A nanobody against a DUF6950 domain-containing protein

A phenylalanine on the N-terminal loop of the target, a DUF6950 domain-containing protein, lay among side chains from all three CDRs of the starting nanobody. Beside it, an alanine-rich helical surface met CDR2. All the complexes described here were computed, and the binding outcomes were predicted from them, never measured.

Target sequence: MTRFSFWRPALAAYFDSVKDREFAWGTHDCALFSAGGVEAMTGIDFAAGYRGRYSSLAGGLRLLRAEGFATHADLAAKHFAEIHPSQAQVGDIAAIRADDAGLYALGLVQGARILFLSVEGGIGSSDLLSAERAFRI

Starting nanobody: QVQLQESGGGLVQAGGSLRLSCAASGSILSSYFVGWYRQAPGKLRELVAAITPIGITFYADSVKGRFTISRDNAKNTVYLQMNSLKAEDTAVYYCNAERPTRDELYDYWGQGTQVTVSS

Predicted complex (target, then binder):
């Protein structure tokens, strides 16, 4: 996937535009936050088929499973080359284990950190080396 | 592919305003990264303002607070509103549209429109 010439300021402006947006399944969640960043850099929304079509975690997973994906990390794997997290660069997608049941939180790589949308609202961060999967954007 | 046509340039007194238009045909601009660039004689072309497909905008520091980029999807047109114009804003202004694919970044340029700010 090829990025716009000025993808760095576009991504920075994207973060600024969503920093105060409230968490809501199906409109602004960890997967849609990450997909929005990818769209800001490339013009491609890998979550276009999901946006606005669910209102709970369970609803989102149901849509994913109807298309044959177990998680939204598997959806990312359909669209982008999977790479080792240690090779991830600014603007790539990283997946970290969200909790017990094999769920992932998607985030956008920013150097040694992953930026992700917190359920409590706002943009949180985690260490890149805590990621289990990563995808080249 | 897309064809771009700039309009709205001209001669204006310092402190005045102009609105540039970039009208597109052949494809829908809302899926493109659209930038206004400018080039003064003897200088490199520079990005002035940009708007992403999702509507995020950003500006060069030299024009922040004075220039506004906007898009009218119904008219397939991107605008640059230029206020509080200065002599240093004198340049040819170009519209550029970018669309990445899996393997390539396609870009398209208009022919340019002259903006001249007199003191």

With each chain numbered sequentially, that phenylalanine was target F4, surrounded by binder F33, P53, P100 and L105. Target F6 rested against binder Y37, L47 and F58. Each mutant was made from the best design so far, the incumbent, and compared with it.

The first mutant changed P to L at position 53 in CDR2, where the proline touched target F4. Predicted binding was diminished, and the starting design stayed. The leucine could not be placed reliably, but proline's compact ring and restricted backbone may have helped shape the loop beside F4.

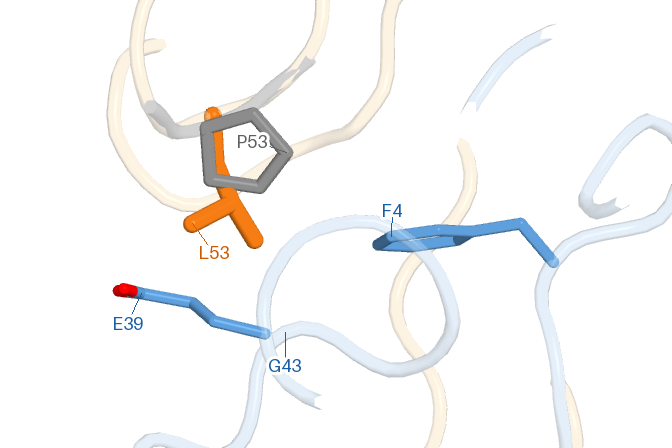
P to L at position 53, with the old side chain gray, the new one orange, and target F4, E39 and G43 blue. Here and below, any dashes link polar atoms that lie close in one sampled model; the text follows the consensus of the predictions, so the two can differ.

The next combined F to M at position 33 in CDR1 with E to V at position 98 in CDR3. F33 had contacted target F4, while E98 hydrogen-bonded to the backbone and side chain of target S5. This sequence was predicted to bind far more loosely and was dropped. Its pose was uncertain. Losing an aromatic partner for F4, a hydrogen-bond acceptor for S5, or both could have been responsible.

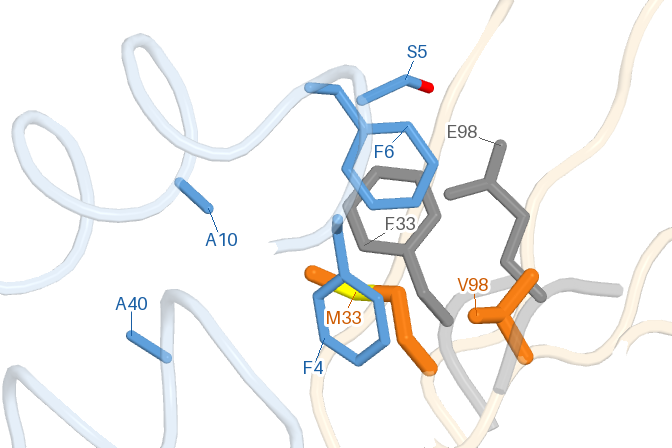
F to M at position 33 and E to V at position 98, near target F4, S5 and F6.

F to Y at position 33, again beside target F4, came with T to I at position 101 in CDR3, whose backbone hydrogen-bonded to target T2. With both in place, computed binding fell steeply, and neither was kept. No dependable arrangement emerged. The added hydroxyl may have been unwelcome among nonpolar groups, or isoleucine may have disturbed the loop.

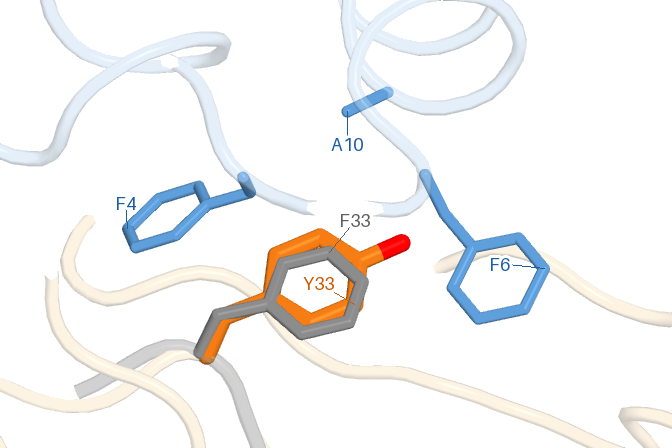
F to Y at position 33, near target F4, F6 and A10.

D to S at position 107 altered a CDR3 residue that had no persistent contact with the target. The replacement made the nanobody a tighter binder in the prediction, and this mutant became the incumbent. Serine made no lasting contact either, so the interface did not explain the gain.

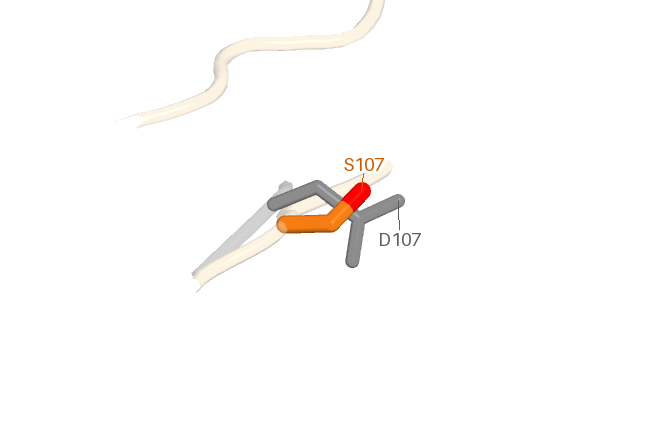
D to S at position 107, with no target residue close enough to be drawn.

I to A at position 56 in CDR2 was paired with L to Q at position 105 in CDR3. I56 had rested on target A13 and Y14, whereas L105 in this incumbent only grazed target T2 through S5. Predicted binding moved sharply downward, and the pair was discarded. The complex was poorly defined. Both replacements removed hydrophobic surface, a plausible cost that could not be assigned to either alone.

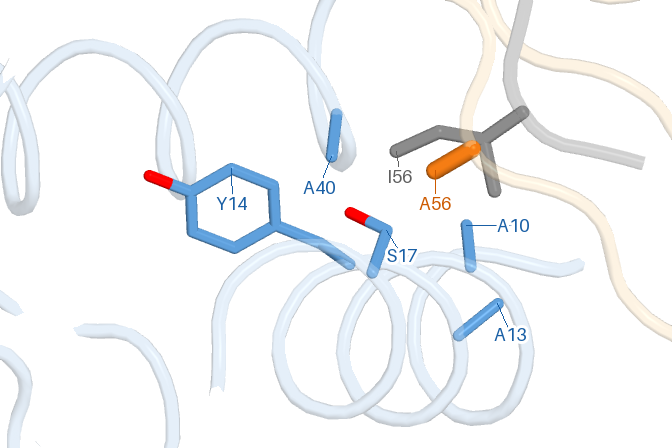
I to A at position 56, near target A13, Y14 and A40.

I to L at position 56 changed the branching of the side chain facing target A13 and Y14. Modelled binding was enhanced, and the mutant took over as incumbent. Leucine touched the same residues, suggesting that it kept the size and hydrophobicity suited to this helix while fitting it better in this background.

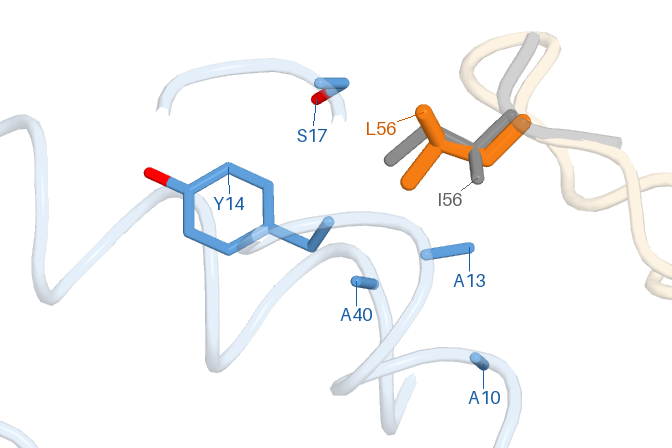
I to L at position 56, near target A13, Y14 and A40.

E to A at position 104 shortened a CDR3 residue whose backbone hydrogen-bonded to target T2. The sequence was predicted to bind with about the same tightness, so the incumbent stood. Alanine kept that bond, as might be expected of a main-chain interaction. A hydrogen bond from binder R102 to the backbone of target H79 disappeared without evident cost.

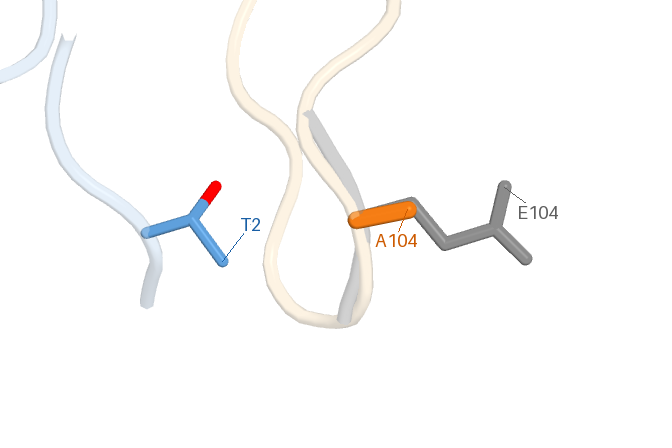
E to A at position 104, near target T2.

F to D at position 58 in CDR2 accompanied T to V at position 101. F58 had covered target F6, P9 and A10, and the T101 backbone had bonded to target T2. With these replacements, predicted binding fell far below the incumbent's, and they were set aside. The new contacts were uncertain. A carboxylate would probably suit that nonpolar patch poorly, although valine may have contributed.

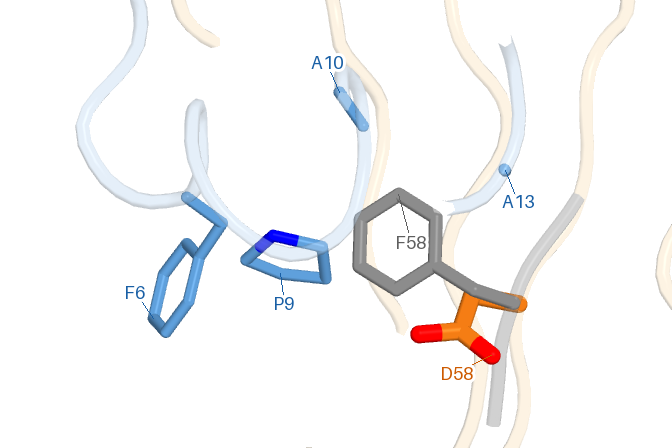
F to D at position 58, near target F6, P9, A10 and A13.

L to E at position 56 replaced the leucine lying against target A13 and Y14. By prediction it made the nanobody a far looser binder, and leucine stayed. No trustworthy pose was obtained. The likely difficulty was the cost of stripping water from a charged group against a largely hydrophobic surface.

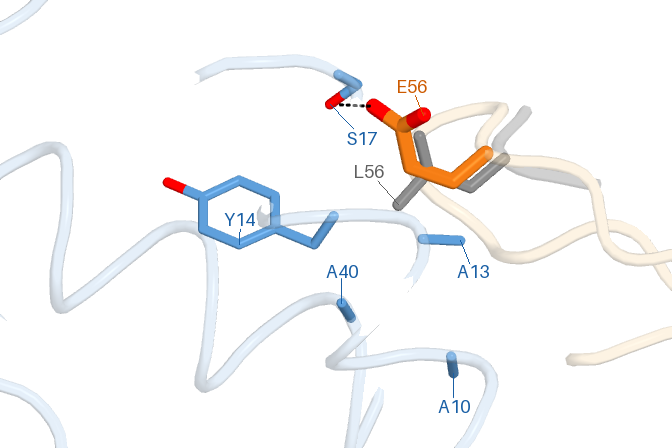
L to E at position 56, near target A13, Y14 and S17.

L to I at position 56, facing target A13 and Y14, was combined with P to N at position 100 in CDR3, where proline touched target T2, R3, F4 and T42. Computed binding showed no clear movement, and the incumbent remained. Isoleucine kept the helix contacts, and N100 hydrogen-bonded to the backbones of target T2 and T42. Binder F58 gained contact with target A13, as did binder E98 and L105 with target F4, but binder T101 and E104 lost their bonds to T2. Gains and losses may have cancelled.

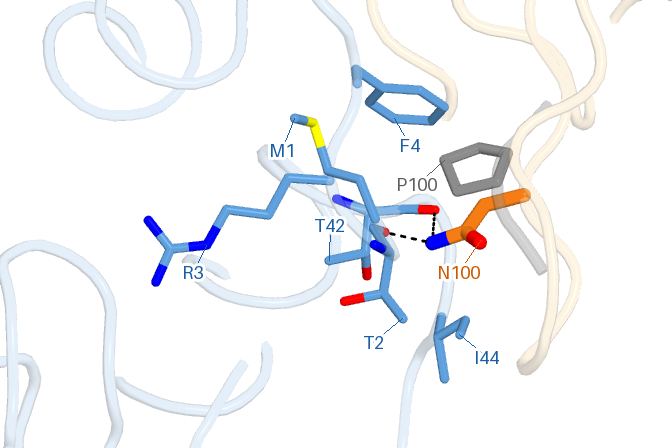
P to N at position 100, near target T2, R3, F4 and T42.

E to I at position 98 changed the residue that lay against target S5 and hydrogen-bonded to it. Predicted binding was greatly diminished, and the glutamate was retained. Although the mutant's placement was unreliable, an isoleucine side chain cannot form those bonds. Their loss would fit both this result and the earlier one involving valine here.

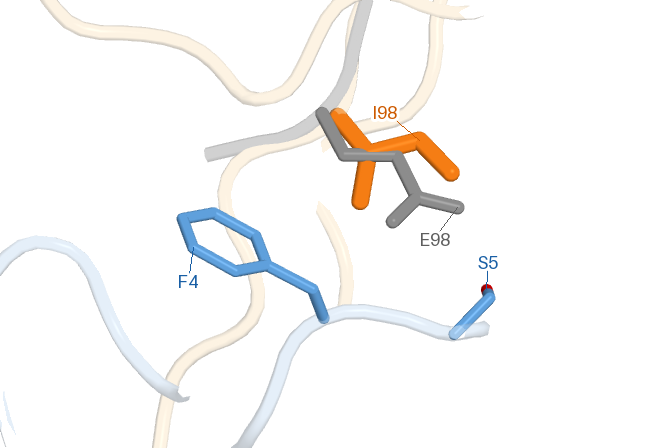
E to I at position 98, laid onto the earlier design's pose, near target F4 and S5.

S to I at position 31 in CDR1 came with P to A at position 100. S31 had no regular target partner, while P100 touched target T2, R3, F4 and T42. This sequence was predicted to bind more tightly and became the incumbent. I31 likewise found no steady partner. A100 kept all of proline's contacts except R3, and binder L105 settled against target F4. Alanine may have let CDR3 adjust, but neither replacement was tested alone.

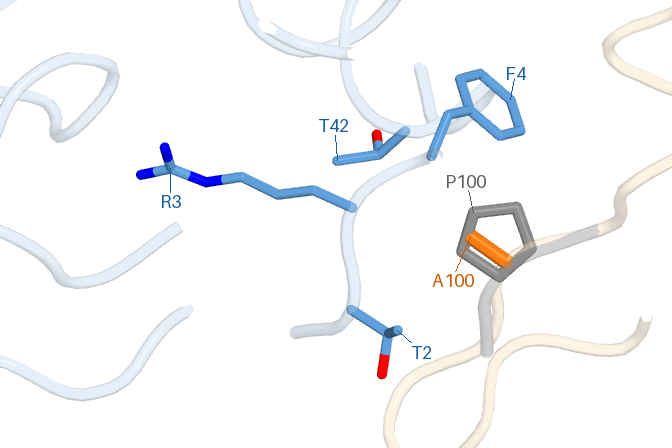
P to A at position 100, near target T2, R3, F4 and T42.

L to N at position 56 was joined by L to V at position 105. The former leucine had contacted target A13 and Y14, the latter target F4. With the pair in place, expected binding fell sharply, and both leucines stayed. The model gave no settled pose. A polar amide against the helix, a shorter reach toward F4, or both could have accounted for the loss.

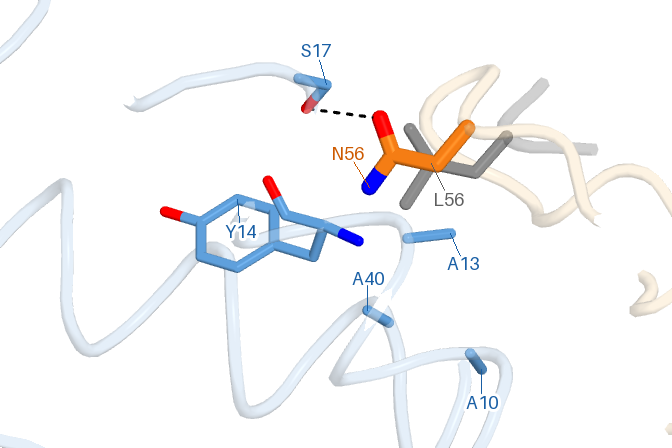
L to N at position 56, near target A13, Y14 and S17.

L to F at position 56 put an aromatic ring where leucine met target A13 and Y14. It made the nanobody a much looser binder in the computation and was rejected. Phenylalanine touched target Y14 and S17 but no longer A13, and binder A100 lost contact with target T2. Hydrophobicity alone was apparently insufficient, and the larger ring may have shifted the binder.

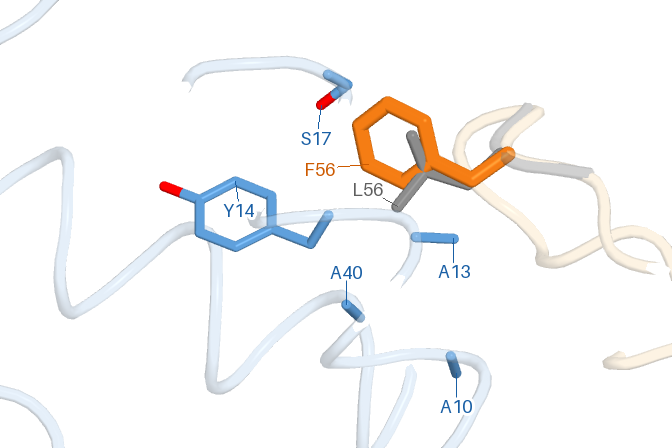
L to F at position 56, near target A13, Y14 and S17.

I to N at position 54 in CDR2 was combined with L to I at position 56. I54 had lain against target E39 and A40, and L56 against target A13 and Y14. Predicted binding moved upward, giving a new incumbent. Both positions kept their contacts, and N54 added a hydrogen bond to the backbone of target G36. Binder T52, P53 and F58 gained contacts with target A40, G43 and A13, respectively. Because isoleucine at 56 had earlier trailed leucine, asparagine was a plausible source of the gain, though it was never tested alone.

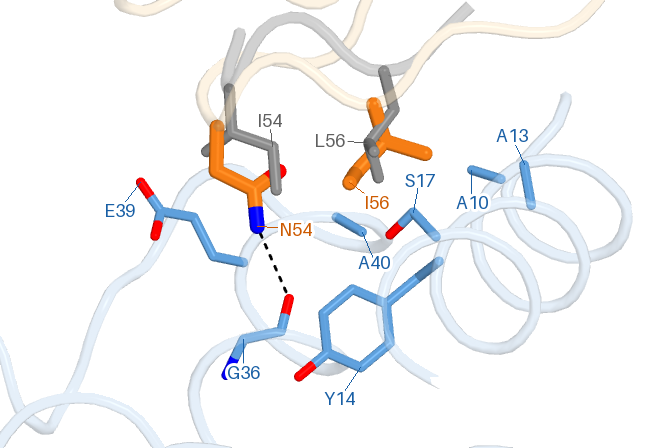
I to N at position 54 and L to I at position 56, near target A13, Y14, G36, E39 and A40.

D to Y at position 103 and E to I at position 104 replaced neighbouring CDR3 acids. D103 had only brushed target T2, to which the E104 backbone hydrogen-bonded. Modelled binding was essentially preserved, and the incumbent held. Tyrosine remained peripheral and isoleucine kept the backbone bond, suggesting that these side chains mattered little.

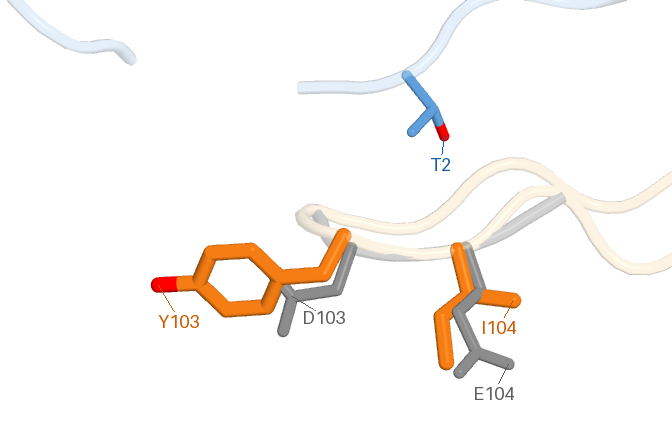
D to Y at position 103 and E to I at position 104, near target T2.

F to W at position 33 enlarged the ring adjoining target F4. The sequence was predicted to bind far more loosely and was not kept. Tryptophan reached target F6 as well as F4, but binder E104 lost its backbone bond to target T2. The bulkier ring probably crowded the aromatic cluster, outweighing the extra contact.

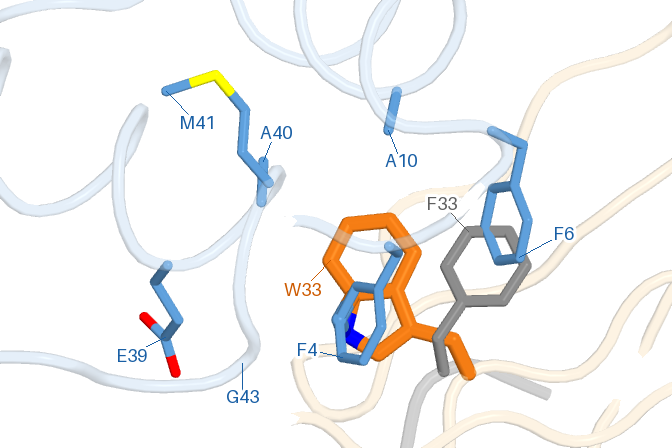
F to W at position 33, near target F4, F6, A10 and A40.

The best design overall carried S to I at position 31, I to N at position 54, P to A at position 100 and D to S at position 107, with position 56 returned to isoleucine. It was predicted to bind far better than the start, through a confidently modelled interface.

Final nanobody: QVQLQESGGGLVQAGGSLRLSCAASGSILSIYFVGWYRQAPGKLRELVAAITPNGITFYADSVKGRFTISRDNAKNTVYLQMNSLKAEDTAVYYCNAERATRDELYSYWGQGTQVTVSS

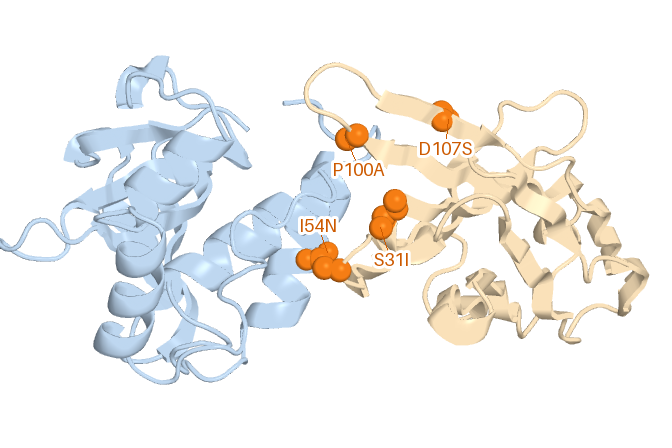
The whole final complex, with the target pale blue, the binder pale orange and side chains that differ from the start as orange spheres.

The predictions favored a binder that enclosed target F4 with F33, P53, A100 and L105, and met target F6 with F58 and framework residues Y37 and L47. Against target A13 and Y14, they favored a medium-sized aliphatic side chain, leucine or isoleucine, at position 56. Polar groups suited places with a definite partner: binder E98 at target S5, binder N54 at the backbone of target G36, and the main chain of binder positions 101 and 104 at target T2. The side chains at 103 and 104 tolerated change, while serine at 107 helped for no visible reason.

The choices to avoid were leucine at 53, tryptophan at 33, glutamate or a bulky ring at 56, and a hydrophobic residue at 98. Small or neutral polar residues at 56, aspartate at 58, and the other replacements tried at 33, 101 and 105 were also suspect, though tested only in pairs. Above all, the predictions favored nonpolar side chains sized to fit, with the hydrogen bonds to target S5 intact.